The target was the conserved virulence factor B-like winged helix domain-containing protein from Flavobacteriaceae, possibly a single domain of it.

Target sequence: MVASSRLSKFLNNESVNFRVNEEVSLLVYRRSELGWDVVVNNMHRGLIFNSDVFQKIQVGDALQGFVKQIRPDKKLDIVLQPMGLKALEPAADQIFQALQEQGGFLKLNDSSSPEEIRSLLSMSKKTFKKAVGTLYKDKKITLEEDGIYMVTKTP

Starting binder: HEEDREALKEELIQLREELAEVIRLRRENEGSAEAKEIERMLEEAAEAFDRLWYRFAYGSEESQ

The predicted pose of the binder on its target:
Amino acid sequence: MVASSRLSKFLNNESVNFRVNEEVSLLVYRRSELGWDVVVNNMHRGLIFNSDVFQKIQVGDALQGFVKQIRPDKKLDIVLQPMGLKALEPAADQIFQALQEQGGFLKLNDSSSPEEIRSLLSMSKKTFKKAVGTLYKDKKITLEEDGIYMVTKTP
Amino acid sequence: HEEDREALKEELIQLREELAEVIRLRRENEGSAEAKEIERMLEEAAEAFDRLWYRFAYGSEESQ
């Protein structure tokens, strides 16, 4: 009960126009040195940093994205994938589905290239490592030198 | 205050539509004689959107 009450207070930040990890629509309208300028939800200014881009984008693209941060001047920092627990849930599910499709084994590990991971799972290496960590902590996989194995035993 | 913010909001939406139109013209006129002019139009539309958005953002904080 007490833990539930603390979570409610922590999650109660509804006072702003945007929320972190809120899904938004994007129109890419300019390339800059730092990244890509976008119109967010048809009227807000946002920026996707170069370091947060893992797919080919160009001026004119209409995309979906997620709010990373709301600056004091209300400009939005944008990413193309969800962050935190929300981002890990879809990625963890994707990895687990791939494991099921491959008979319980994926030939991917910390040494796998970003290109390999993107090709097989359509995710960044950073996202892959976080999702693998979540699956490992949840006891759904084991990590071996040759790859990732699905756990078939329930606790 | 709310009336001014609603008017700016409508202008921002209109400028976003202008951005989309100029981008479409840019795509349709790739490699043409008009390509440089259309790139300038896009730059101007982008600057107009930025300036109006800053008015919108600072207008909510600015009392004067």

All structures and effects on binding described here were computed, not measured.

## Candidate 1: D50 and A57

With the binder mutations D50→A and A57→K, this candidate scored far below the starting design, which remained the template, meaning the best design so far. D50 had formed salt bridges with target R30 and R45 and a hydrogen bond with target Y29, whereas A57 had only grazed target D73. The candidate could not be placed reliably on the target. Losing the carboxylate between two arginines was the likelier cause.

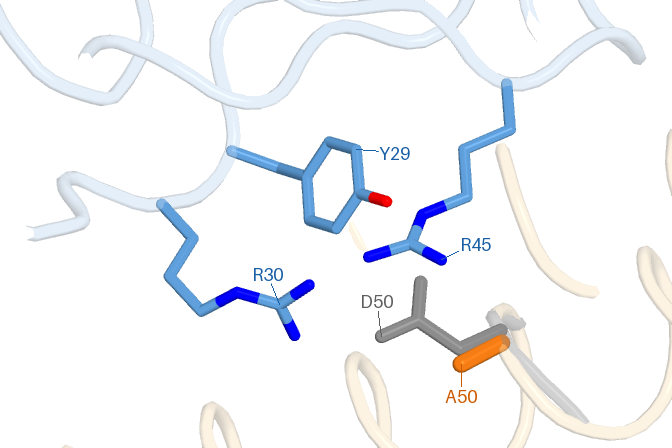
D50→A is overlaid on the template's pose, with the old side chain gray, the new one orange, and target Y29, R30 and R45 blue. Each close-up shows one of several predicted models, with close polar atoms joined by dashes; the text goes by what most predictions agree on, which may be fewer bonds.

## Candidate 2: L19, I23 and A46

The combination L19→I, I23→T and A46→I was computed to be highly unfavorable. The three original residues, drawn from both binder helices, had surrounded target Y29, with I23 also reaching target V59 and G60. No dependable binding mode emerged. Polar threonine and the altered branching and bulk may have spoiled the fit around the ring.

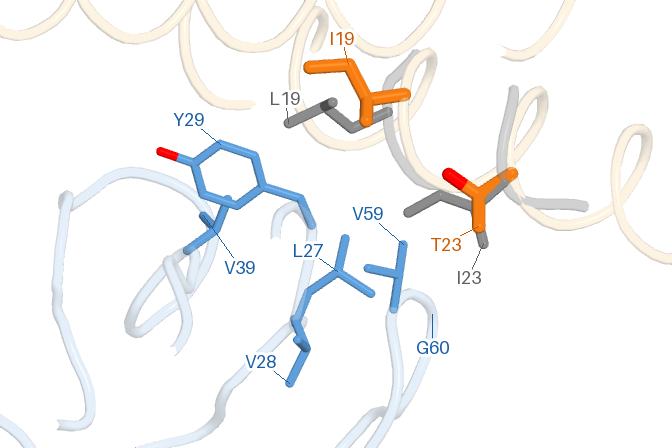
I23→T and L19→I are overlaid on the template's pose near target Y29, V59 and G60.

## Candidate 3: W53, S60 and S63

After W53→Y, S60→V and S63→A, the modelled interface improved, and this candidate became the template. W53 had rested against target H44, R45, K74 and K75. Y53 lay against target M43, H44 and R45 and hydrogen-bonded to H44 and the K74 backbone, so the smaller ring offered both packing and polar bonds.

V60 gave up serine's hydrogen bond to target K74, and position 63 made no lasting contact in either form. Elsewhere, binder F56 and Y58 gained contacts with target S15 and D73 respectively, while binder Y54 lost its hydrogen bond to target R45. Y53 was a plausible source of the gain, though it was not tested alone.

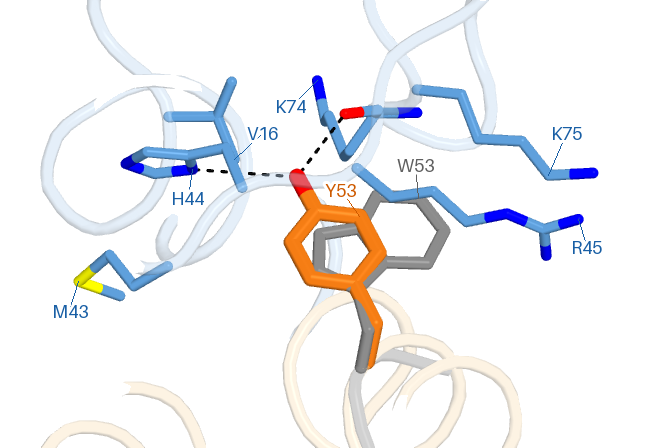
W53→Y is shown near target M43, H44, R45 and K74, with the old binder overlaid on the new pose.

## Candidate 4: A46, E47 and Y58

A candidate carrying A46→L, E47→D and Y58→T was expected to be a much weaker binder. A46 had sat against target Y29 and Y58 against target D73, while E47 had scarcely reached target R30. The new complex was too uncertain to read. As in candidate 2, a larger residue at 46 may have crowded target Y29.

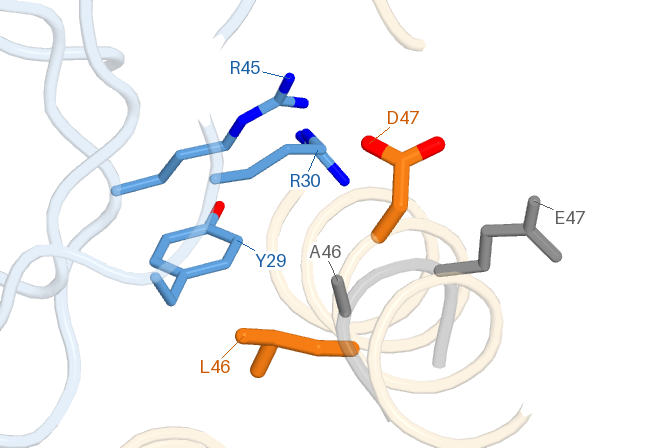
A46→L and E47→D are overlaid on the template's pose beside target Y29, R30 and R45.

## Candidate 5: L19 and F56

L19→F with F56→M was far inferior by the score. L19 had leaned on target Y29, and F56 on target S15 and M43. Without a trustworthy structure, crowding at 19 could not be distinguished from the loss of a flat packing surface at 56.

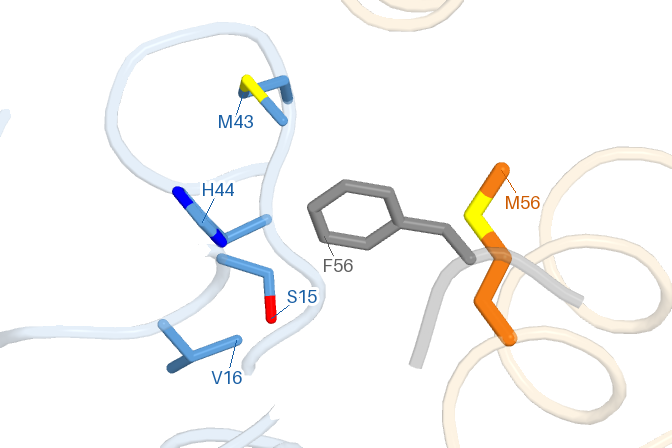
F56→M is overlaid on the template's pose near target S15, V16, M43 and H44.

## Candidate 6: K9, I13 and R16

With K9→A, I13→Y and R16→L, the modelled interface deteriorated sharply. K9 had contacted target M43, and I13 had brushed target N42 and M43. R16 had stretched across target L27, V39 and N42, hydrogen-bonding to the last. Leucine could not supply that bond, which may have contributed, but the binder's position was left unresolved.

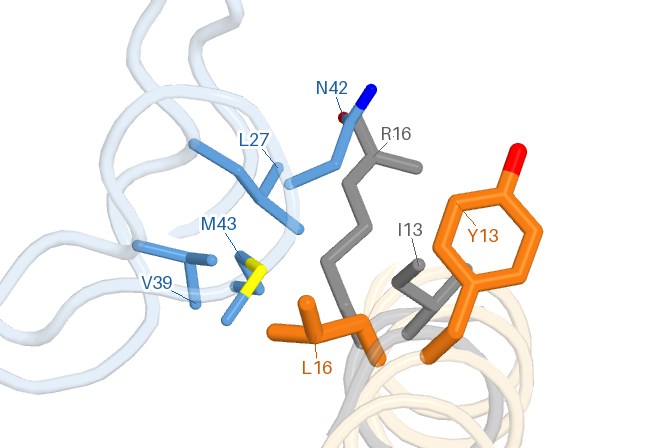
R16→L and I13→Y are overlaid on the template's pose by target L27, V39, N42 and M43.

## Candidate 7: I13 and I23

The pair I13→R and I23→F scored below the template. R13 settled against target M43, and F23 met target Y29, V59 and G60, as isoleucine had. Binder R26 and Y58 gained hydrogen bonds to the backbones of target V59 and D73 respectively, but binder Y53 lost its bond to the target K74 backbone. These mixed changes did not clearly explain the decline.

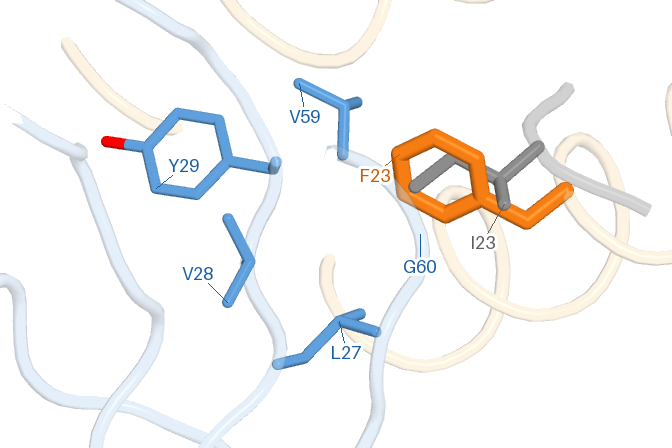
I23→F is shown with target L27, V28, Y29, V59 and G60.

## Candidate 8: R26 and F49

Together, R26→M and F49→V were computed to be very unfavorable. R26 had only skimmed target V59, but F49 had occupied the middle of the site, against target Y29, V39, M43, H44 and R45. No credible arrangement was found, perhaps because valine was too short to span that surface.

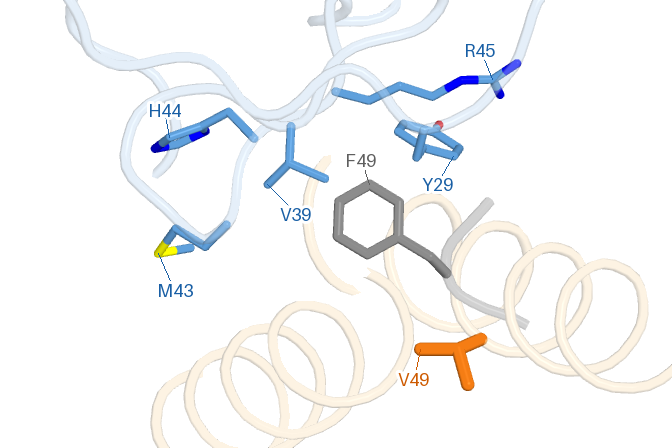
F49→V is overlaid on the template's pose among target Y29, V39, M43, H44 and R45.

## Candidate 9: A46, F49 and Y58

Introducing A46→R, F49→Y and Y58→Q gave a candidate that scored far below the template. A46 and F49 had shared target Y29, and Y58 had touched target D73. The new contacts were uncertain. A long charged chain at 46, or a hydroxyl near nonpolar target V39 and M43, could have disrupted the packing.

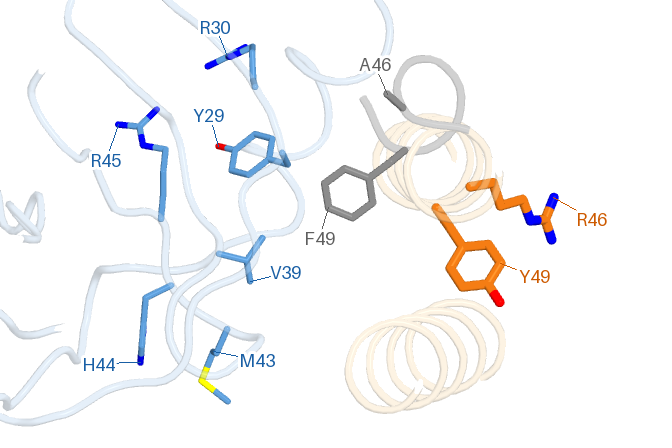
F49→Y and A46→R are shown with target Y29, R30, V39, M43 and R45.

## Candidate 10: F49 and F56

The double mutant F49→V, F56→M was expected to bind far more weakly. Both rings had lain against target M43, and the candidate lacking them had no well-defined placement. Each mutation had already appeared in a steep decline, suggesting that this patch favored aromatic cover.

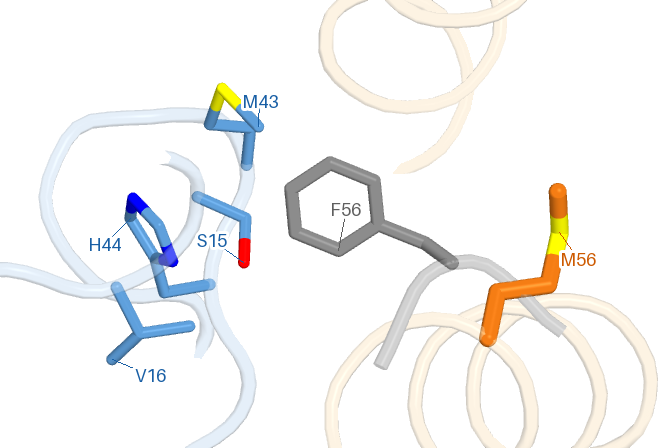
F56→M is overlaid on the template's pose beside target S15, V16, M43 and H44.

## Candidate 11: E2 and R16

E2→R and R16→T were computed to be favorable, and both were carried into the template. T16 kept arginine's contacts with target V39 and N42 and hydrogen-bonded to the N42 backbone. It no longer reached target L27, which binder I23 now covered. Unlike the leucine of candidate 6, threonine thus preserved a polar link. Position 2 had no persistent contact before or after, although its charge reversal could also have mattered.

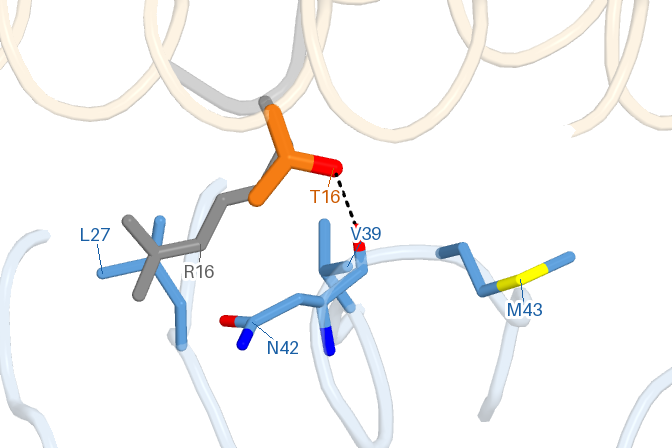
R16→T is shown with target L27, V39, N42 and M43.

## Candidate 12: R5, L42 and Y54

The mutations R5→E, L42→M and Y54→H scored about level with the template and were not kept. E5 hydrogen-bonded to target S15 and M42 rested on target V59, where the old residues had made only glancing contact. Position 54 stayed disengaged, and binder I23 lost target L27 and G60. Gains and losses may have cancelled.

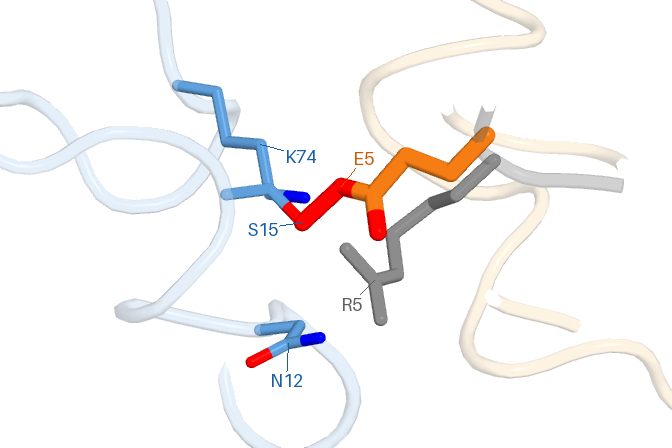
R5→E is shown with target N12, S15 and K74.

## Candidate 13: R26, L42 and F49

Under R26→I, L42→F and F49→I, the modelled interface deteriorated greatly. In the template, R26 had contacted target V59, L42 had grazed target Y29 and V59, and F49 had bridged target Y29, V39, M43 and R45. The prediction gave no reliable complex, hinting that hydrophobicity alone could not replace the ring at 49.

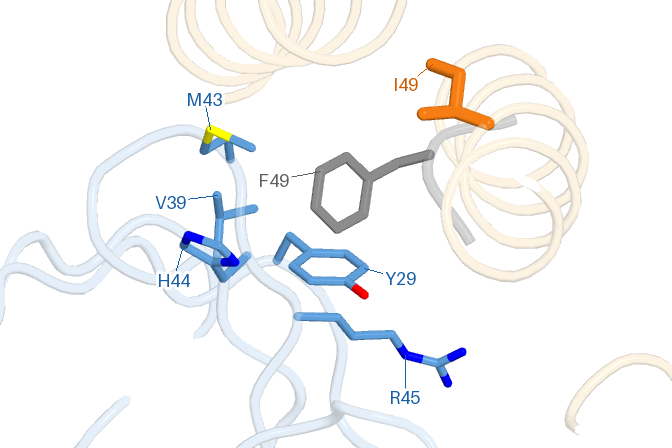
F49→I is overlaid on the template's pose among target Y29, V39, M43 and R45.

## Candidate 14: I13 and F49

I13→K combined with F49→V was greatly inferior by the score, and its binding geometry was undetermined. I13 had been marginal, at the edge of target N42 and M43. Removal of the central F49 ring, shared with candidates 8 and 10, was again the likelier explanation.

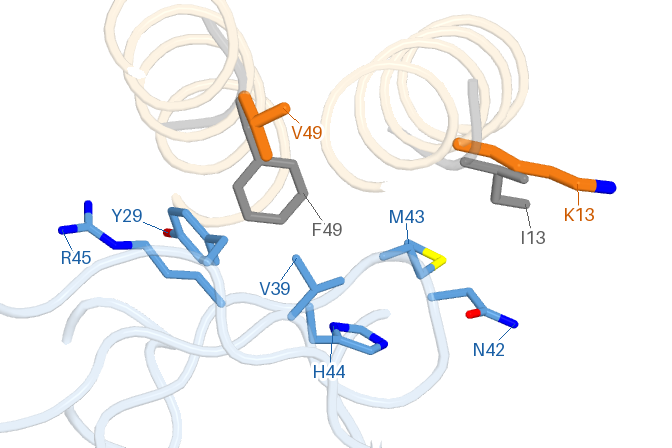
F49→V and I13→K are overlaid on the template's pose near target Y29, V39, N42 and M43.

## Candidate 15: Y58 and E61

With Y58→R and E61→N, the candidate was expected to be a stronger binder and became the template. E61 had hardly reached target S5, whereas N61 lay against target K74 and hydrogen-bonded to it and to the target P72 backbone. An amide can both donate and accept hydrogen bonds, which may have suited this loop. R58 gave up tyrosine's contact with target D73. The binder also shifted, and its F49 regained target H44, so the gain could not be assigned to one mutation.

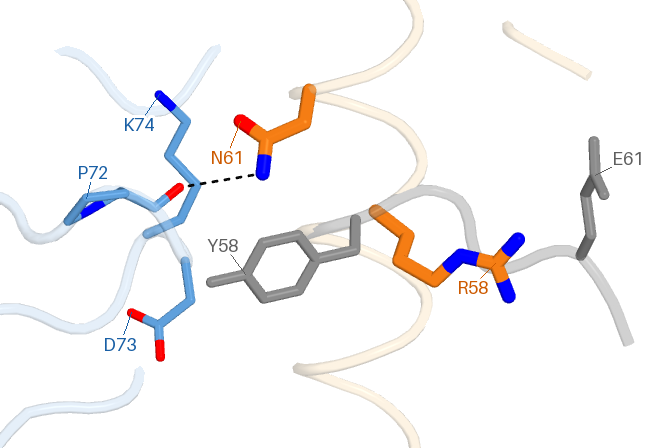
E61→N and Y58→R are shown near target P72, D73 and K74, with the old binder overlaid on the new pose.

## Candidate 16: L12 and I23

L12→R and I23→F together scored far below the template. L12 had covered target M43, and I23 target L27, Y29 and G60. The new contacts could not be established. A charge beside the methionine may have been costly, as may the extra bulk at 23.

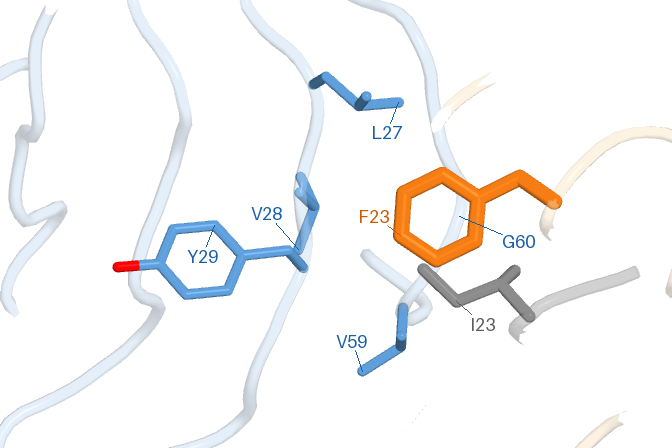
I23→F is shown beside target L27, Y29, V59 and G60.

## Candidate 17: I23, R26 and E47

The set I23→F, R26→A and E47→D was computed to be strongly unfavorable. F23 kept isoleucine's partners and added target V59, which A26 no longer reached, and D47 formed a salt bridge with target R30. Binder D50 gained packing against target Y29, but binder F49, D50 and Y53 lost packing against target H44, R45 and K74 respectively. Gains at the edge may have come at the expense of the central fit.

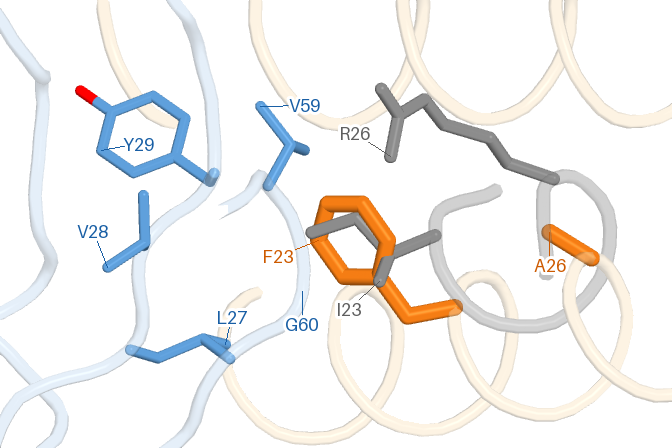
I23→F and R26→A are shown with target L27, Y29, V59 and G60.

## What the predictions favored

Candidate 15 was the best design overall and scored far above the start. It carried E2→R, R16→T, W53→Y, Y58→R, S60→V, E61→N and S63→A, and its interface was predicted with confidence.

Final binder: HREDREALKEELIQLTEELAEVIRLRRENEGSAEAKEIERMLEEAAEAFDRLYYRFARGVNEAQ

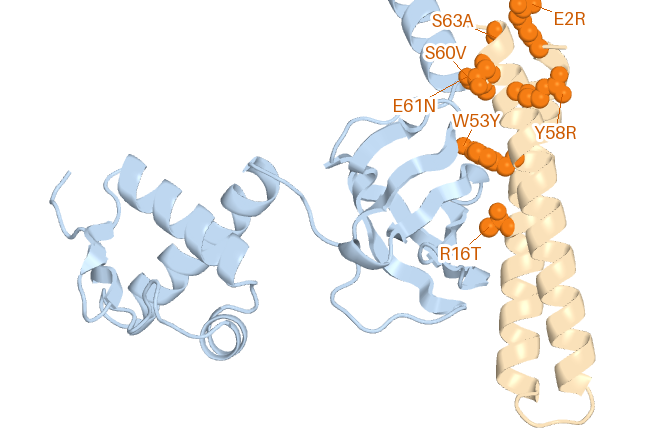
The final complex is shown with the target pale blue, the binder pale orange, and side chains that differ from the start as orange spheres.

Because mutations always came in groups, the preferences at single positions were inferred. The predictions favored a closely fitted nonpolar core: binder F49 spanning target Y29, V39 and M43, binder L12 and F56 against target M43, and binder L19, I23 and a small A46 around target Y29.

Around that core, they favored an acidic residue at binder position 50 for target R30 and R45, tyrosine at 53 for target H44 and the K74 backbone, a hydrogen-bonding residue such as threonine at 16 for target N42, and asparagine at 61 for target P72 and K74.

The changes to avoid, by these predictions, were replacing binder F49, even with tyrosine, removing the charge at 50 or the ring at 56, enlarging 46, putting phenylalanine at 19 or 23, and placing arginine at 12 or leucine at 16.